# Review of a minibinder against a putative Tetrahymena DNA topoisomerase

The target was a putative DNA topoisomerase from Tetrahymena thermophila, possibly a single domain of it.

Target sequence: MKQQIKYYHQLEEFQNSSLQSHQVLHIDLSENEISDQGVLVLGSALENCTNLSNLTLCLVVNQIGDQGASALGFSLANCTNLSNLTLDFRGNEIGDQGALVLGFTLANCTNLSKLELYLGENQIHQSQQLKVKSKCLKSKRLVTFEICFY

Starting binder sequence: MEEVDDELHAINQNALKIARRSGDPELKAAARRTFDEVGRLLPDLHEAAKRLPPGSPELREFARRVAEEAEELARELQRKARAAERREARQ

Predicted starting complex, target first:
Amino acid sequence: MKQQIKYYHQLEEFQNSSLQSHQVLHIDLSENEISDQGVLVLGSALENCTNLSNLTLCLVVNQIGDQGASALGFSLANCTNLSNLTLDFRGNEIGDQGALVLGFTLANCTNLSKLELYLGENQIHQSQQLKVKSKCLKSKRLVTFEICFY
Amino acid sequence: MEEVDDELHAINQNALKIARRSGDPELKAAARRTFDEVGRLLPDLHEAAKRLPPGSPELREFARRVAEEAEELARELQRKARAAERREARQ
Repeated sequence: MKQQIKYYHQLEEFQNSSLQSHQVLHIDLSENEISDQGVLVLGSALENCTNLSNLTLCLVVNQIGDQGASALGFSLANCTNLSNLTLDFRGNEIGDQGALVLGFTLANCTNLSKLELYLGENQIHQSQQLKVKSKCLKSKRLVTFEICFY
Repeated sequence: MEEVDDELHAINQNALKIARRSGDPELKAAARRTFDEVGRLLPDLHEAAKRLPPGSPELREFARRVAEEAEELARELQRKARAAERREARQ
């Protein structure tokens, strides 16, 4: 049986959905003026998605900084069934520290085997990009990962 | 290749600035489209740089075509920005 993909374009709609029913999610909150506080709400809802295995999360052109990026990483690490993650943060306000914590937390996801992480057009210095990648290289669980800083 | 990479990022930073700050819906939408289109070109440029020998004619030609496409997008966004300024001035 083919798993049904659930699509959301509004945080409130996702937040109020049947969270435990989701196995494959596509959430696009691009240009929704999402702040660090909005990401905390999103992360809390994702933690309640206890059956979630595949997530595509698009947060392009929002107002997310280090705190939001870090908080989301910790929330996703609590999604113990998550195996495939695409996370698009392009055009936000994430700095070096947020990116490093994000790399660390995603490397500690227990079942995550595939990661695509897009961090282009943030505030991450080129000198720090290798450090972020190295956090994921230490994971024994990731089979494939791609972190794009452009 | 490095010059083209810098140019694409500069175009995207300008588009991002407009997408965040403009009160004109048409200009905001145009800026977001430019950001997405140039954002699509960046991975293509970097993937070509992995496949092709550094300094090769093939890489230079690919980079040149990428730059031309990005510059056209930037010119279109500039035209829309000027049109939005004229609309605001009449208000």

All structures and changes in binding described here were predicted by computation, and none was checked by measurement.

## Variant 1: A19L

A19, on binder helix 1, had no lasting contact with the target. Its mutation to leucine was expected to enhance affinity, and the variant became the template, the design on which further mutations were made. L19 packed against target V61, probably because the longer nonpolar side chain could reach a surface that alanine could not. Elsewhere, binder N12 gained a hydrogen bond to target E121, while binder R20 lost its bond to the target N62 backbone.

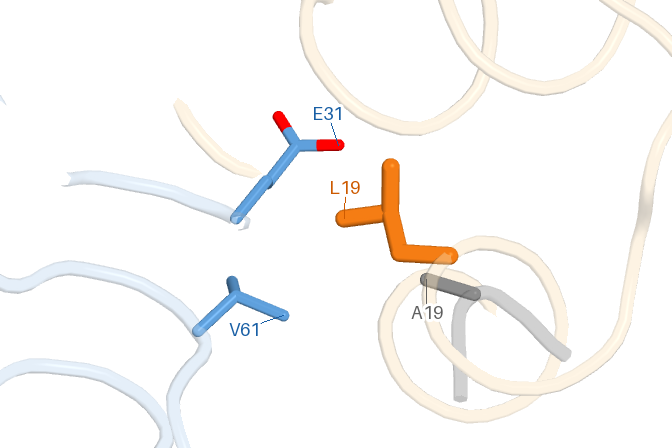
A19L is shown with the old side chain in gray, the new one in orange, and target E31 and V61 in blue. Only one of the repeated predictions is pictured each time, with dashes for its possible hydrogen bonds; some don't hold up in repeat predictions, and the text doesn't count them.

## Variant 2: H9R, Q13R and F35Y

Arginines replaced H9 and Q13, helix 1 residues that hydrogen-bonded to target E121. On helix 2, tyrosine replaced F35, which lay against target V60, R90 and E121. Together, the mutations were expected to reduce affinity sharply, and the template was kept. No reliable binding pose emerged. The arginines may have been too long to preserve the hydrogen bonds, or the tyrosine hydroxyl may have been hard to bury.

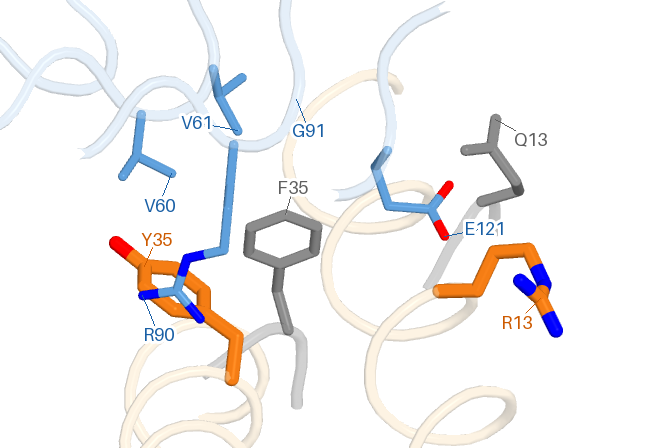
F35Y and Q13R are shown with target V60, V61, R90, G91 and E121.

## Variant 3: G39R

G39, on binder helix 2, only grazed target R90. An arginine here was expected to reduce affinity greatly relative to the template and was not adopted. The complex could not be modelled with confidence, so no contacts explained the loss. The long, charged side chain may have been difficult to accommodate in this particular template.

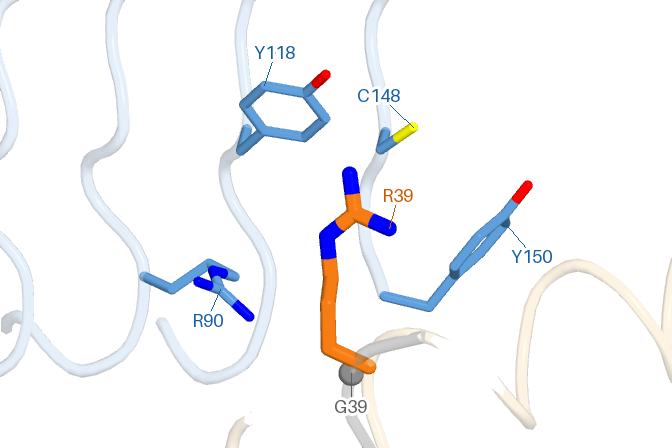
G39R is shown with target R90, Y118, C148 and Y150.

## Variant 4: R32H, P43Y and H46M

These mutations all fell on binder helix 2. R32 had formed a salt bridge with target E31 and rested on target V60, P43 had brushed target C148 and Y150, and H46 had packed against that same tyrosine. A large reduction in affinity was expected, so the template stood. The binder found no well-defined position on the target. Mostly neutral histidine would be a poor salt-bridge partner, and tyrosine might crowd position 43, but these effects could not be separated.

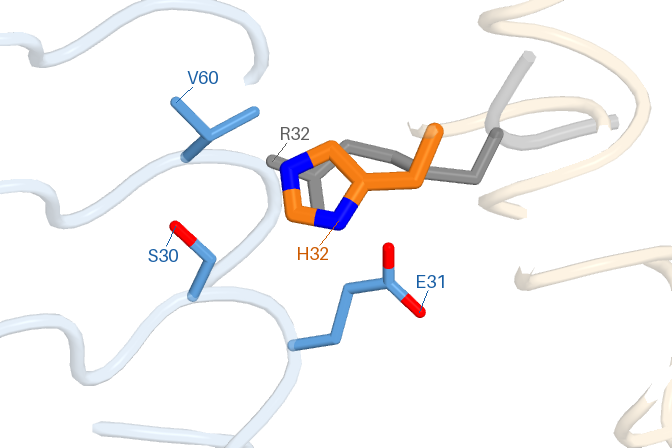
R32H is shown with target S30, E31 and V60.

## Variant 5: F35H

Binder F35, whose ring met target V60, R90 and E121, was changed to histidine. This mutation alone was expected to reduce affinity severely and was discarded. The prediction gave no dependable pose. A smaller, more polar ring probably could not replace phenylalanine against the valine and the hydrocarbon portions of the charged side chains.

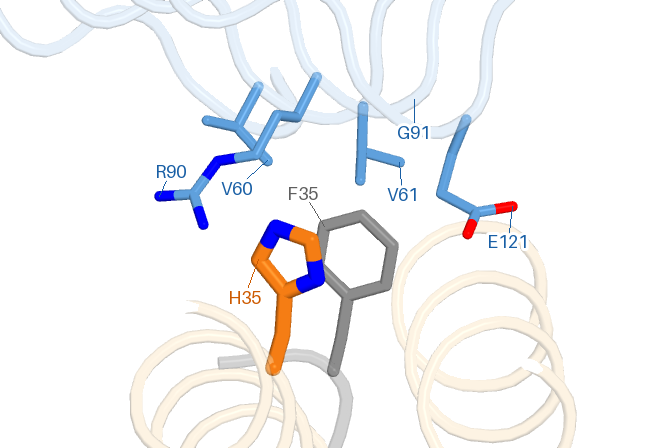
F35H is shown with target V60, V61, R90, G91 and E121.

## Variant 6: L19R

Arginine replaced binder L19, which sat against target V61. The expected effect was reduced affinity, and leucine stayed. R19 packed against target E31 instead and formed a salt bridge with it. Binder R32 picked up target V61 and binder F35 picked up target G91, but binder L42 lost target Y150. The new ion pair apparently did not repay the lost nonpolar packing.

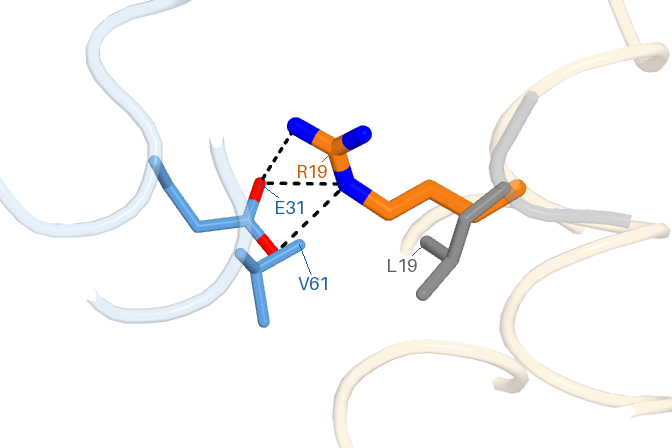
L19R is shown with target E31 and V61, with the old binder overlaid on the new pose.

## Variant 7: R20E, F35V and D36Q

In the template, R20 on helix 1 hydrogen-bonded to the target G91 backbone. On helix 2, F35 covered target V60, R90 and E121, and binder D36 formed a salt bridge with target R90. Mutating all three was expected to reduce affinity markedly, and none of the changes was retained. The resulting pose was too uncertain to interpret. Each mutation could have contributed: glutamate cannot donate arginine's hydrogen bond, valine lacks the broad ring, and glutamine carries no charge.

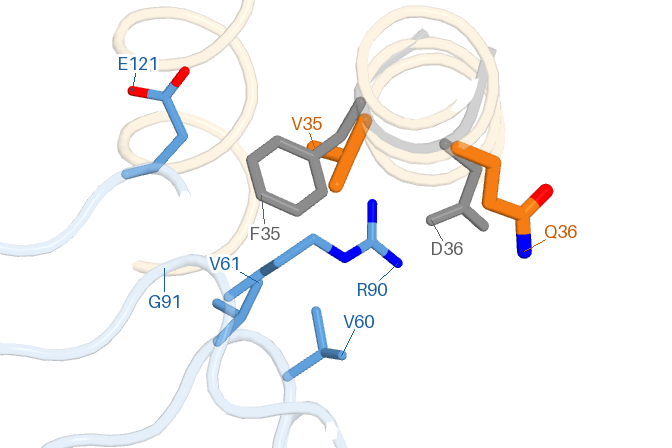
F35V and D36Q are shown with target V60, V61, R90, G91 and E121, with the variant overlaid on the template's pose.

## Variant 8: P43A

P43, within binder helix 2, made only glancing contact with target C148 and Y150. Alanine in its place was expected to enhance affinity, and P43A joined A19L in the template. A43 settled against target Y150, although binder N12 lost its hydrogen bond to target E121. Proline lacks a backbone NH and tends to distort helices, so alanine probably let this stretch form a more regular surface for the tyrosine.

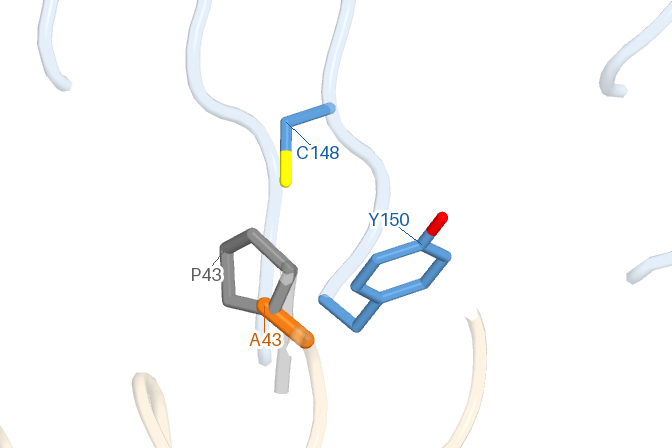
P43A is shown with target C148 and Y150.

## Variant 9: R20H

In the updated template, binder R20 hydrogen-bonded to the backbone of target N62 and G91. Mutation to histidine was expected to leave affinity about the same, and arginine was kept. H20 merely skimmed target V61, N62 and G91. This suggested that the backbone hydrogen bonds added little net stability, perhaps because water could satisfy the same groups.

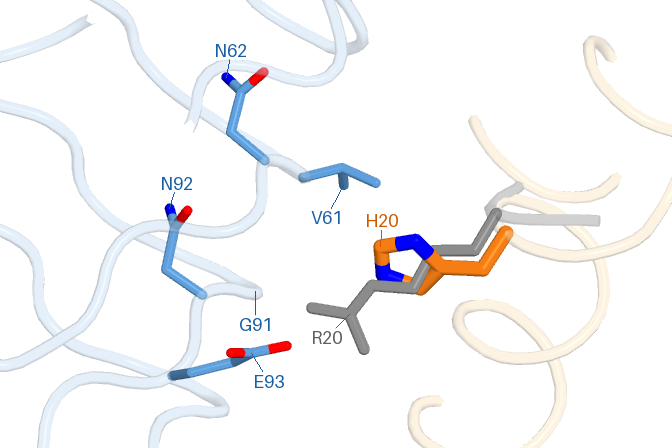
R20H is shown with target V61, N62, G91, N92 and E93.

## Variant 10: E68R

This mutation reversed the charge of E68, a residue on binder helix 3 with no persistent target contact. No appreciable change in affinity was expected, and the template remained as it was. R68 also stayed clear of the target, presumably too far away for its charge to matter.

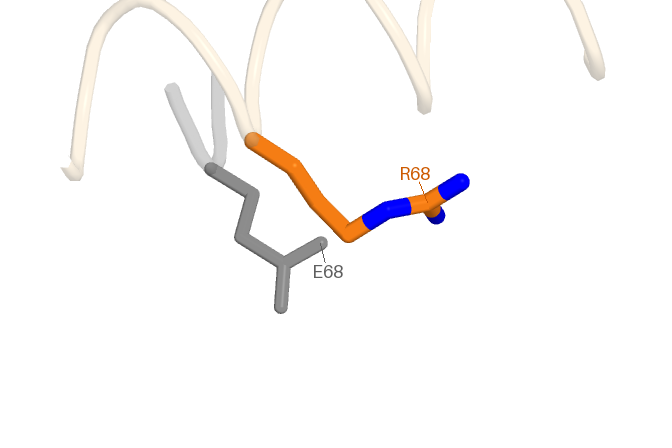
E68R is shown with no target residue close enough to be drawn.

## Variant 11: L19R with A43 present

Binder L19, still resting on target V61, was mutated to arginine in the template that now carried A43. As before, the change was expected to reduce affinity and was dropped. R19 again packed and paired with target E31, while binder R32 lost target V60 and binder D36 lost its salt bridge to target R90. The secondary losses differed between templates, which pointed to the missing leucine packing as a likely common cause.

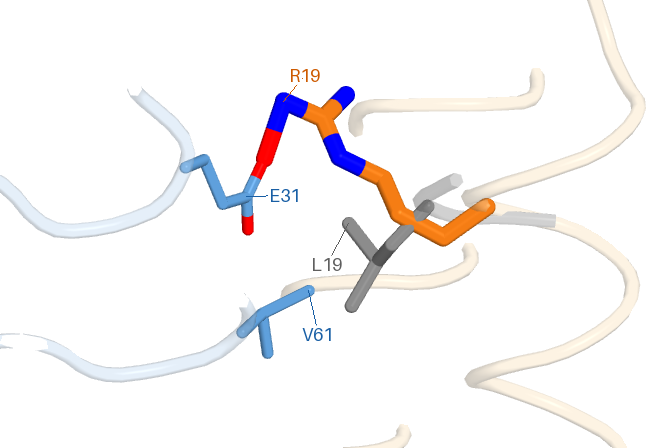
L19R is shown with target E31 and V61.

## Variant 12: H46V

Valine replaced H46, which leaned on target Y150 from binder helix 2. Affinity was expected to be reduced, so histidine was retained. V46 still touched the tyrosine, and the contacts alone did not account for the result. A short, beta-branched side chain may have covered the ring less well or been less favorable in the helix.

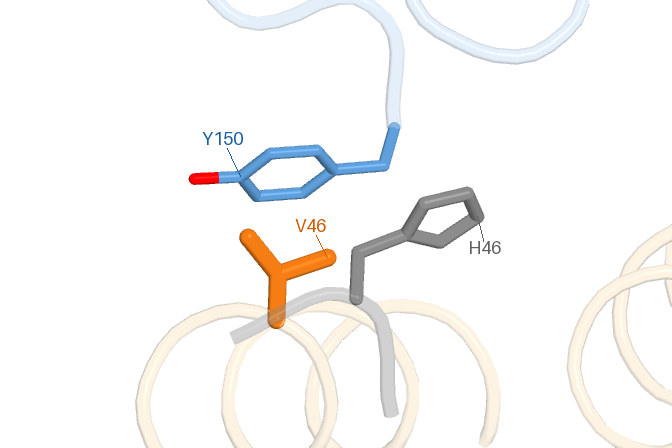
H46V is shown with target Y150.

## Variant 13: H9N, L19R and F35I

Before mutation, binder H9 hydrogen-bonded to target E121, binder L19 touched target V61, and binder F35 spanned target V60, V61, R90 and E121. The combination was expected to reduce affinity steeply and was set aside. No trustworthy arrangement of the complex was obtained. L19R had already been unfavorable alone, and removing the ring at 35 or shortening residue 9 may have deepened the loss.

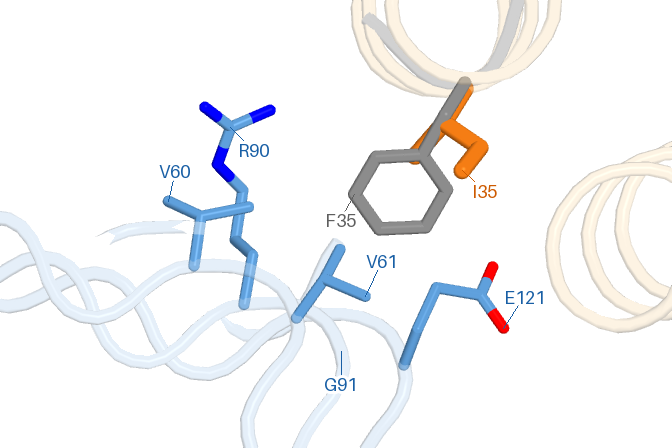
F35I is shown with target V60, V61, R90, G91 and E121, with the variant overlaid on the template's pose.

## Variant 14: P25R, G39R and V66S

Neither P25 on binder helix 2 nor V66 on helix 3 had a sustained target contact, and binder G39 only brushed target Y150. Mutating them together was expected to enhance affinity, and all three changes entered the template. R25 and S66 stayed off the interface. R39 packed against target R90, Y118 and Y150 and hydrogen-bonded to the Y150 backbone, despite the nearby positive charge of R90.

These contacts made R39 a plausible contributor, but G39R alone had been strongly unfavorable in variant 3. The intervening P43A might have helped helix 2 position the arginine, or P25R and V66S might have adjusted the fold. The gain could not be assigned to any one mutation.

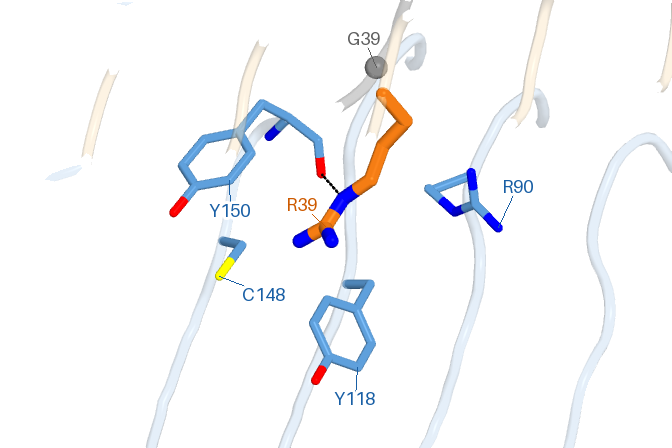
G39R is shown with target R90, Y118, C148 and Y150.

## Variant 15: R39D

Binder R39, which lay across target Y118 and Y150 beside the like-charged R90, was changed to aspartate. The reversal was expected to reduce affinity substantially, and arginine remained in the template. D39 packed against target R90 and formed a salt bridge with it, but reached neither tyrosine, and binder L42 also lost target Y150. Arginine's reach, packing and backbone hydrogen bond seemed to matter more here than complementary charge.

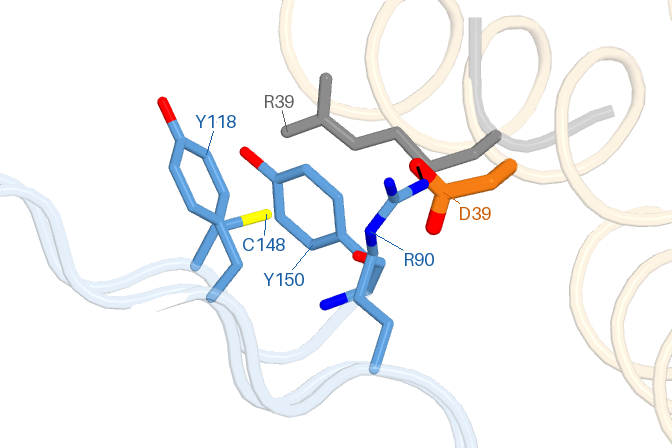
R39D is shown with target R90, Y118, C148 and Y150.

## Variant 16: L19N

Asparagine took the place of binder L19, the leucine against target V61. A major reduction in affinity was expected, and the template was unchanged. The binder's placement became uncertain. Asparagine is roughly leucine's shape but is polar and less suited to helices, so the result supported a preference for nonpolar packing here.

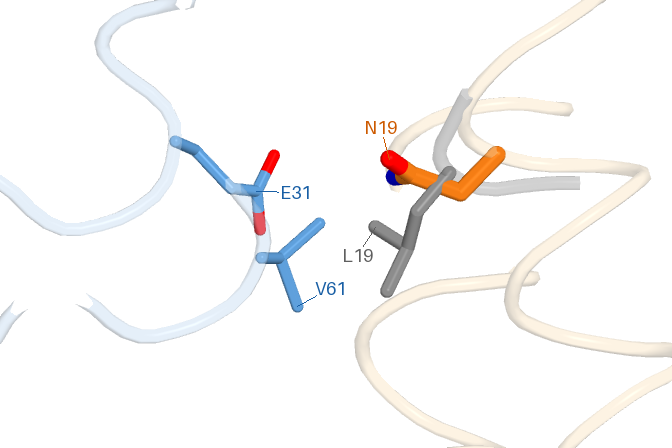
L19N is shown with target E31 and V61.

## Variant 17: L19I, R32N and F35Q

Binder L19 had contacted target V61, and binder R32 had paired with target E31 while touching target V60. Binder F35 had lain over target V60, V61, R90 and E121. Their joint replacement was expected to reduce affinity drastically and was not carried forward. No convincing pose was predicted. Losing the charge at 32 or the ring at 35 seemed likelier causes than the conservative L19I, although none of these mutations was tested alone.

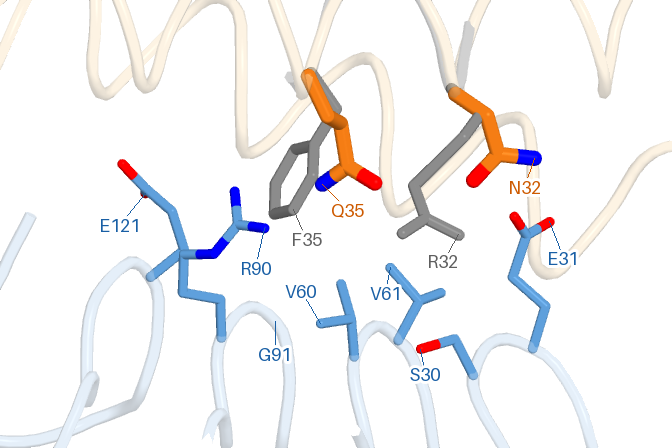
F35Q and R32N are shown with target S30, E31, V60, V61, R90, G91 and E121, with the variant overlaid on the template's pose.

## Variant 18: R32K

Binder R32 packed against target E31 and V60, formed a salt bridge with the glutamate and lay near the like charge of target R90. Mutation to lysine was expected to reduce affinity, so arginine was kept. K32 preserved the interactions with target E31 but no longer touched V60. Binder F35 also lost target V60, binder D36 lost its salt bridge to target R90, and binder R39 lost target Y118. Arginine's broad guanidinium group may have helped seat helix 2 in a way that charge alone could not.

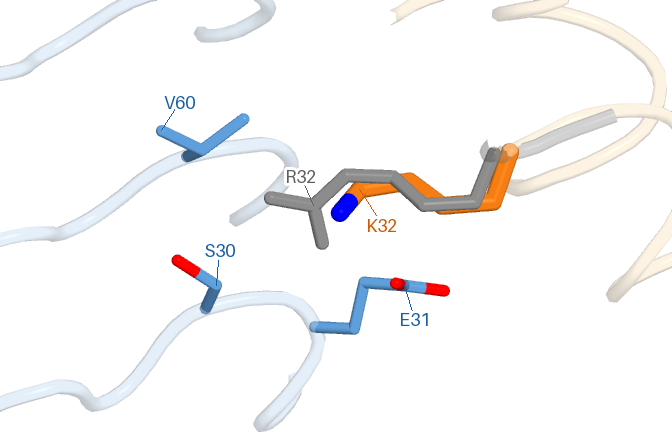
R32K is shown with target S30, E31 and V60.

## The design with A19L, P25R, G39R, P43A and V66S

Variant 14 was the best design overall. Its accumulated mutations were expected to enhance affinity greatly over the starting binder, and its interface was predicted with confidence.

Final binder sequence: MEEVDDELHAINQNALKILRRSGDRELKAAARRTFDEVRRLLADLHEAAKRLPPGSPELREFARRSAEEAEELARELQRKARAAERREARQ

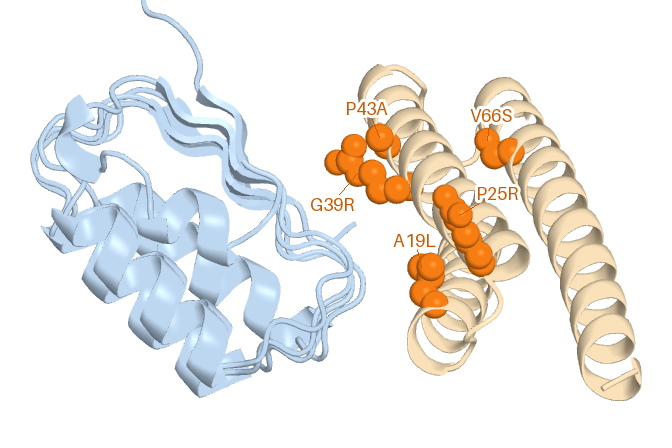
The whole final complex is shown with the target in pale blue, the binder in pale orange and the side chains that differ from the start as orange spheres.

## What the predictions favored

The predictions favored nonpolar packing around target V60 and V61, supplied by binder L16, L19 and F35. Leucine at 19 outperformed alanine, arginine and asparagine. Every variant lacking F35 was expected to reduce affinity greatly, although only F35H isolated that position. Nearby, binder position 32 did better with arginine, which engaged both target E31 and V60, than with lysine.

Target Y150 anchored another patch, formed by binder R39, L42, A43 and H46. Alanine was preferred to proline at 43, and histidine to valine at 46. Arginine far outperformed aspartate at 39, but it appeared in an improved design only alongside R25, A43 and S66.

Polar contacts completed the modelled interface. Binder H9 and Q13 hydrogen-bonded to target E121, and binder D36 paired with target R90, though none was mutated alone. Binder position 20 tolerated histidine, and position 68 tolerated a charge reversal.

The predictions argued against polar replacements at binder positions 19 and 35, and against trading packing for a salt bridge. Binder R19 and D39 each found an oppositely charged partner on the target, yet both were expected to reduce affinity.